Target, phage tail assembly chaperone protein: MPIAYTWQFDSLDVFPTYQTVTDAVESMHWRLTADDGLGHQAQAYGEQKTGPIDVNDFIPYDDLTLADVQGWCETQMGPDLDAVKAVLVGQINEQISPTVVSLPPPW

Starting nanobody (VHH), numbered sequentially along the chain: EVQLVESGGGLVQAGDSLRLSCTASGRTSGSYASAWFRQAPGKEREFVSVILSYNGSTDYADSVRGRFSISADSAKNTVYLQMNSLKPEDTAVYYCAVMEFEYDGDGPTLSRGRHWGQGTQVTVSS

The predicted pose of the binder on its target:
Amino acid sequence: MPIAYTWQFDSLDVFPTYQTVTDAVESMHWRLTADDGLGHQAQAYGEQKTGPIDVNDFIPYDDLTLADVQGWCETQMGPDLDAVKAVLVGQINEQISPTVVSLPPPW
Amino acid sequence: EVQLVESGGGLVQAGDSLRLSCTASGRTSGSYASAWFRQAPGKEREFVSVILSYNGSTDYADSVRGRFSISADSAKNTVYLQMNSLKPEDTAVYYCAVMEFEYDGDGPTLSRGRHWGQGTQVTVSS
Repeated sequence: MPIAYTWQFDSLDVFPTYQTVTDAVESMHWRLTADDGLGHQAQAYGEQKTGPIDVNDFIPYDDLTLADVQGWCETQMGPDLDAVKAVLVGQINEQISPTVVSLPPPW
Repeated sequence: EVQLVESGGGLVQAGDSLRLSCTASGRTSGSYASAWFRQAPGKEREFVSVILSYNGSTDYADSVRGRFSISADSAKNTVYLQMNSLKPEDTAVYYCAVMEFEYDGDGPTLSRGRHWGQGTQVTVSS
């Protein structure tokens, strides 16, 4: 069963005024949840800057979708996203096969 | 700041073994996951292995499972990748990564930096 990854954004930090546009997203407070579909989940979060803002290819704040912001976040994270996913997979595998378990006494 | 230095790469023949080391210098506050990635020429960087430092839990890409083994020596701030039964397909630059995270009530969350080494070349000739 492949791992399903779900993005959430707790908040977006904006420049209220940036060149010719308003409320231009400067950074994204992301959250990524990994779910194996078998009852195991792990979550990570952090902050990712949007990088250079192109006012000639700008989406007004009220028109932004999750897909827009997710795409920016994934692009800017680059290989860091792969590292985050590796941590999440490790956390899920620990839930599946714990290195330490507690057993009741056999008597 | 955390700096990572990989070592142990080299040129070997198919079937040989190598052990890579990744040593962290500087303080790794809240460091709980160390990982190895590799990138072959013209290909995307791919996951190889991960170890969670607090409990030793590991995982491996299917292409290396059973041949590679990741381990850690916390006293030396060093993570190892033991690579056995090497194949030409394992030829790549191998990168070490350390992901720092904080715990909250829902488990580990990644709120701090991610650190990458500069890479070490592994070349496996047939």

All structures and binding effects here were computed, and only experiments could confirm them.

## T109K and L110V

The first mutant combined T109K and L110V in CDR3, and predicted binding stayed about the same. T109 had hydrogen-bonded to and rested against target Y45, while L110 had touched target W30 and V84 and paired its backbone with that of Y45. The mutant could not be placed reliably on the target, so its contacts offered no explanation. The starting design remained the parent sequence.

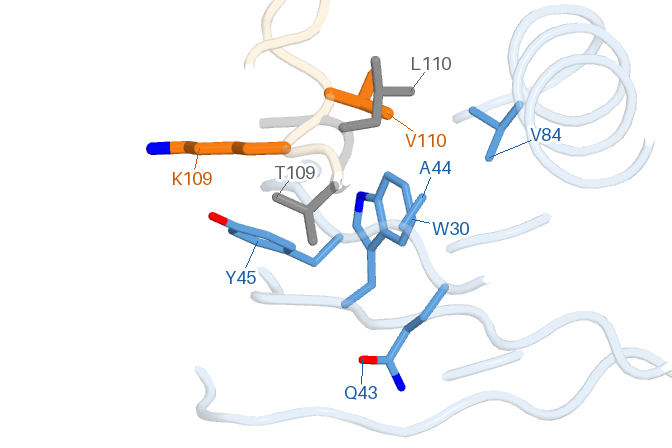
T109K and L110V beside target W30, Y45 and V84, with old side chains in gray, new ones in orange and target residues in blue. The close-ups each come from a single predicted structure, whose polar contacts are dashed; the discussion ignores those that don't recur across predictions.

## V50W

V50W in CDR2 was predicted to be harmful. The valine had sat against target A86, on a helix. The much larger tryptophan may not have fitted there, although the mutant's binding position was too uncertain to tell. V50 was retained.

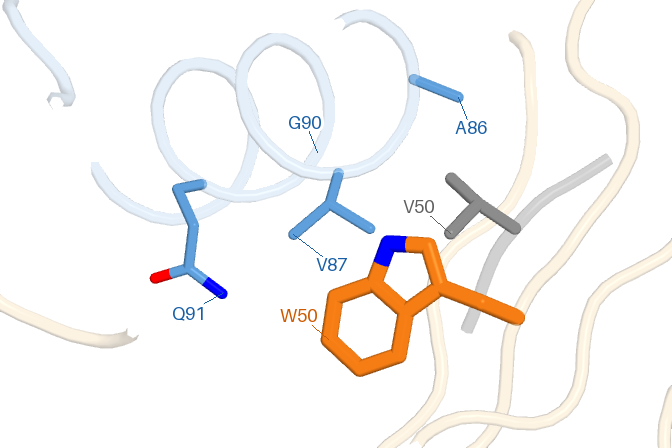
V50W with target A86, V87, G90 and Q91.

## G107T and P108I

With G107T and P108I in CDR3, predicted affinity increased. T107 lay against target Y45, where glycine had made no lasting contact. P108 had touched target Q91, whereas I108 contacted A44 and V87 and formed backbone hydrogen bonds with the target strand at Q43 and Y45. Proline lacks a backbone NH, so its removal plausibly allowed this strand pairing, though neither replacement was tested alone. The mutant became the parent sequence.

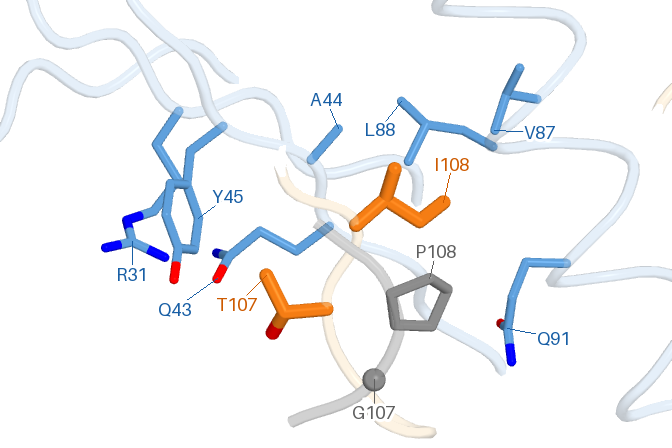
G107T and P108I with target Q43, A44, Y45, V87 and Q91.

## T109K

Computed binding went up with T109K alone. The lysine gave up threonine's hydrogen bond to target Y45 but stayed against that residue. Binder D104 now touched and hydrogen-bonded to Y45, and binder T107 reached target Q43, so the benefit may have come from the surrounding loop settling differently. K109 was carried forward.

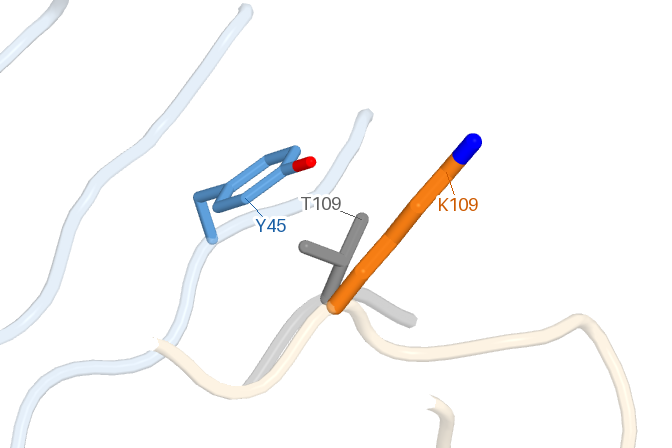
T109K next to target Y45.

## S29P, F101L and R114K

A mutant with S29P in CDR1 and F101L and R114K in CDR3 had stronger predicted binding. Position 29 made no consistent target contact before or after, and L101 met target V87 as phenylalanine had. R114 had simply leaned on target D80 in the parent sequence, while K114 formed a salt bridge with it. That charge pairing may have helped, but the three effects could not be separated. All three replacements were kept.

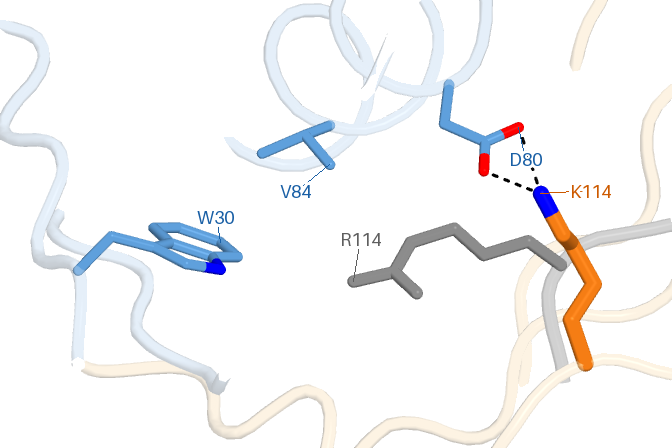
R114K with target W30, D80 and V84.

## L52V, G105N and T107E

Predicted affinity decreased when L52V in CDR2 was combined with G105N and T107E in CDR3. V52 still touched target V87, and N105 lost glycine's faint contact with target Q91. E107 stayed on target Y45 and added a salt bridge to R31. However, hydrogen bonds from binder N55 to target E94 and from binder D106 to target Q91 disappeared, perhaps outweighing the new charge pair. The parent sequence was unchanged.

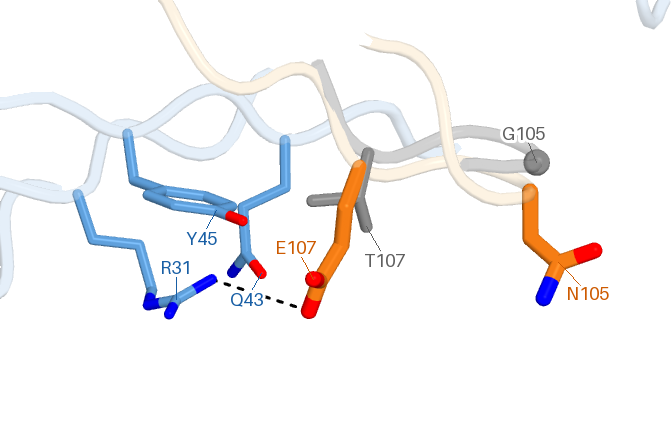
G105N and T107E with target R31, Q43 and Y45.

## I108N

I108N in CDR3 was predicted to be strongly deleterious. Asparagine preserved the backbone bonds to target Q43 and Y45, but exchanged isoleucine's packing against V87 and Q91 for contact with A44 and a hydrogen bond to Q91. Binder N55 and D106 also lost hydrogen bonds. The site seemed to need a well-fitting nonpolar side chain in addition to backbone pairing, and I108 stayed.

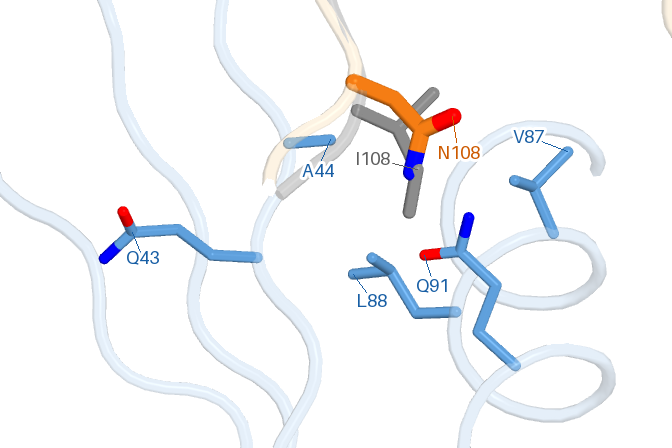
I108N among target Q43, A44, V87, L88 and Q91.

## L101V

Shortening a CDR3 side chain with L101V made computed binding go down. Leucine had rested against target V87, which valine only grazed, and binder framework residues F37 and F47 rearranged their contacts along the helix. Valine was probably too short to span the gap that leucine and phenylalanine had both bridged. The replacement was dropped.

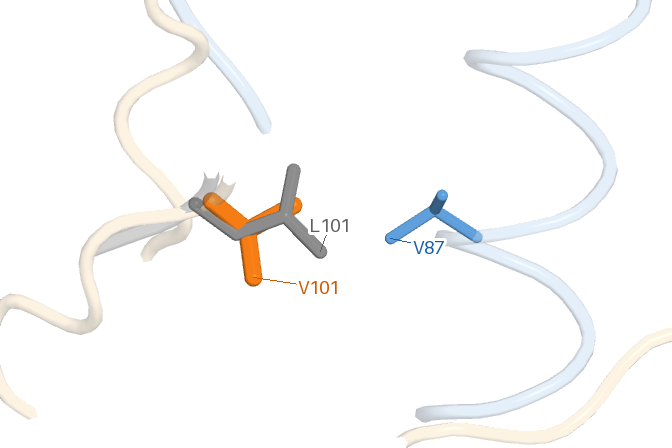
L101V beside target V87.

## I108F

Predicted binding was much weaker with I108F. Phenylalanine maintained the backbone bonds to target Q43 and Y45 and touched A44, V87 and Q91, so its own contacts did not explain the loss. Nearby, though, binder L101 came off target V87 and binder D106 came off Q91, suggesting that the ring crowded its neighbors. Together with I108N, this implied that both shape and hydrophobicity mattered. The parent sequence kept isoleucine.

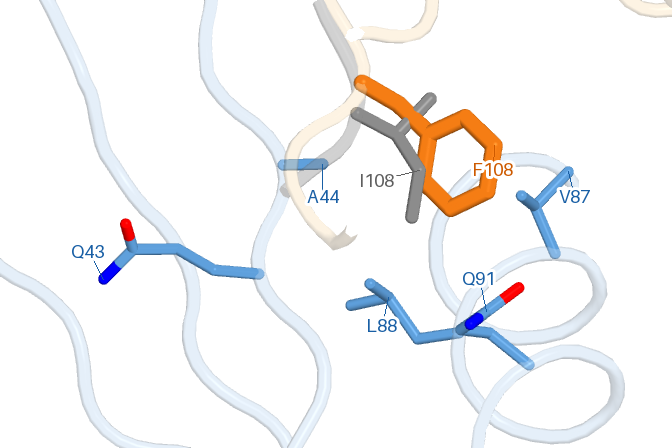
I108F among target Q43, A44, V87, L88 and Q91.

## D106G

The CDR3 replacement D106G was predicted to be neutral. Aspartate had made a backbone bond with target Q43 and hydrogen bonds to Q91 and Q95, while glycine held no stable contact. New hydrogen bonds from binder Y54 to the backbone of target G90 and Q91 may have compensated. Polar contacts can also be worth little overall, because they replace bonds to water. D106 remained in the parent sequence.

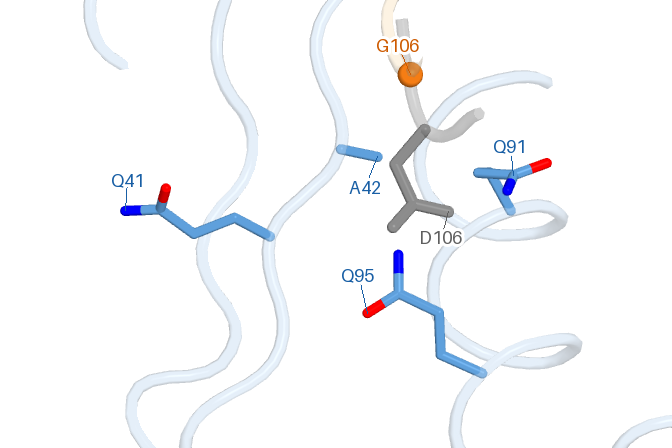
D106G with target Q41, A42, Q91 and Q95.

## M99F

M99F in CDR3 was predicted to be beneficial. Methionine had touched target A83, and phenylalanine covered both A83 and D80, with no contact changes elsewhere. The small alanine side chain likely left room for a broad, rigid ring to lie against the helix. This mutant became the parent sequence.

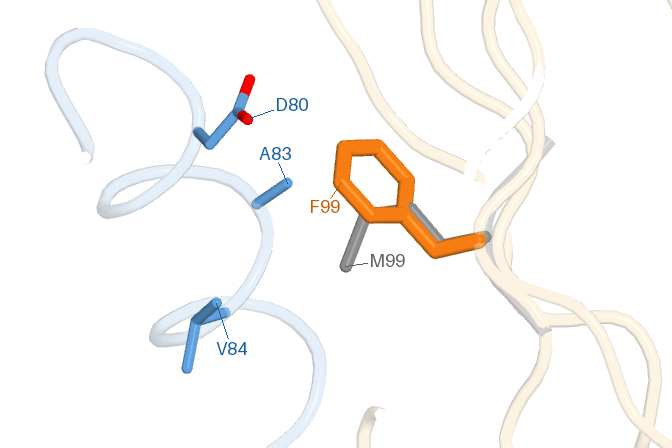
M99F with target D80, A83 and V84.

## D59L, L101Y and D106S

Computed binding went down sharply for D59L in CDR2 together with L101Y and D106S in CDR3. Position 59 moved from target A86 to V89, Y101 still met target V87, and S106 lost aspartate's bonds to target Q43, Q91 and Q95. Since D106G had shed those bonds without predicted harm, their loss alone seemed an unlikely cause, but no single replacement could be blamed. None was kept.

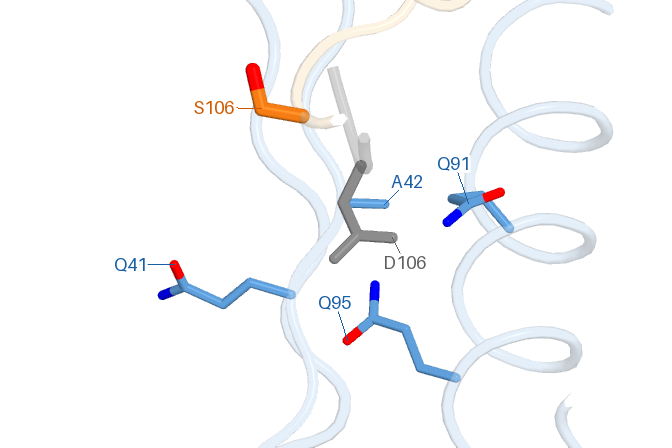
D106S with target Q41, A42, Q91 and Q95.

## K114F

With K114F in CDR3, predicted affinity decreased greatly. The ring touched target D80 but could not reproduce lysine's salt bridge, and binder F99 shifted from target D80 to V87. Leaving the acidic D80 beside a nonpolar group without its positive partner was the likely cost. K114 was retained.

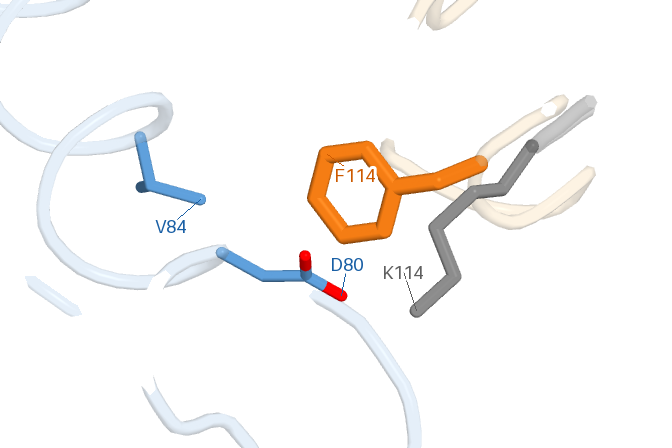
K114F with target D80 and V84.

## D59W and D106Y

Two aromatic replacements, D59W in CDR2 and D106Y in CDR3, gave weaker predicted binding. W59 extended its contact from target A86 to include V89 and G90. Y106 kept the backbone bond to target Q43 and still lay against Q91 and Q95, but no longer hydrogen-bonded to those two. Binder Y54 also lost its bond to target Q91. The added bulk apparently did not pay off, although the cause was not isolated. The parent sequence stood.

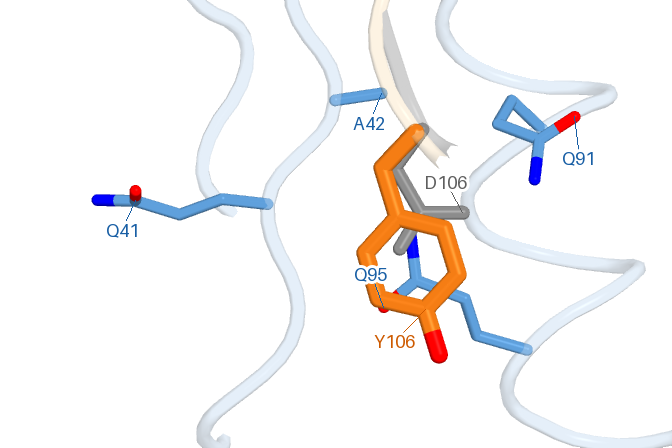
D106Y with target Q41, A42, Q91 and Q95.

## L110V

On its own, L110V in CDR3 was predicted to be helpful. In the parent sequence, leucine had made only a backbone bond with target Y45. Valine preserved that bond and added contact with target W30, and its β-branched shape may have suited the strand-like backbone. Meanwhile, the salt bridge to target D80 passed from binder K114 to R112. V110 was carried forward.

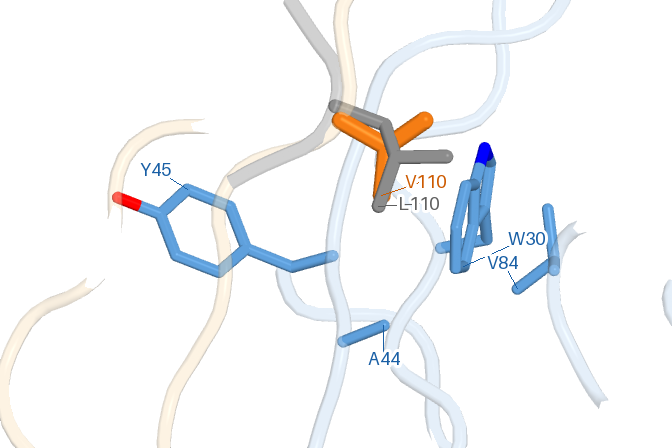
L110V with target W30, A44, Y45 and V84.

## F99L

F99L in CDR3 made predicted binding far weaker. Leucine touched target A83 but not D80, and the nanobody shifted on the target. Binder Y103 lost contact with target Q91, and binder D106 lost its bonds to Q43 and Q91. As phenylalanine had also outperformed methionine, its ring probably helped seat the whole loop. F99 stayed.

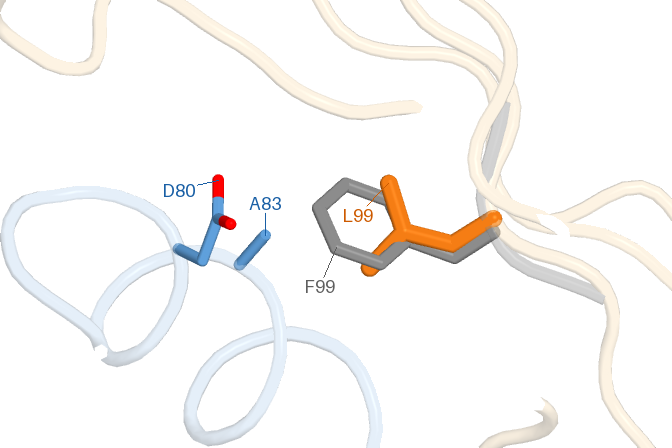
F99L with target D80 and A83.

## What the predictions favored

The best design was the L110V mutant, with much stronger predicted binding than the starting nanobody. It carried S29P, M99F, F101L, G107T, P108I, T109K, L110V and R114K.

Final sequence: EVQLVESGGGLVQAGDSLRLSCTASGRTPGSYASAWFRQAPGKEREFVSVILSYNGSTDYADSVRGRFSISADSAKNTVYLQMNSLKPEDTAVYYCAVFELEYDGDTIKVSRGKHWGQGTQVTVSS

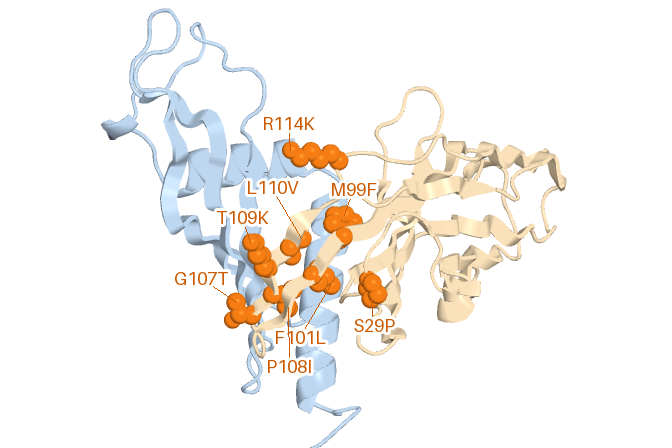
The final complex, with the target in pale blue, the binder in pale orange and side chains that differ from the start as orange spheres.

The predictions favored a CDR3 that paired its backbone with the target strand at Q43 and Y45 while fitting side chains against the neighboring helix. Binder position 108 did both, and suited a medium-sized, branched, nonpolar residue such as isoleucine. Beside it, T107 and K109 lay on target Y45, and V110 met target W30. Context seemed to matter, since T109K and L110V were neutral together at the start but each was predicted to help once T107 and I108 were present.

Along the helix, the predictions favored an aromatic ring at binder position 99 over target D80 and A83, a side chain with leucine's reach at 101 against target V87, and a positive partner for target D80, supplied by binder K114 or R112. Binder framework residues F37, R45 and F47 covered the target from P79 to A83, and CDR2 contacted target A86, V87 and E94. Binder D106 appeared dispensable despite its hydrogen bonds.

The predictions argued against a polar or aromatic residue at binder position 108, leucine at 99, a shorter side chain at 101, and a nonpolar replacement for the residue paired with target D80. Mutants with larger nonpolar residues at 59 or glutamate at 107 were also disfavored, though these were tested only alongside other replacements.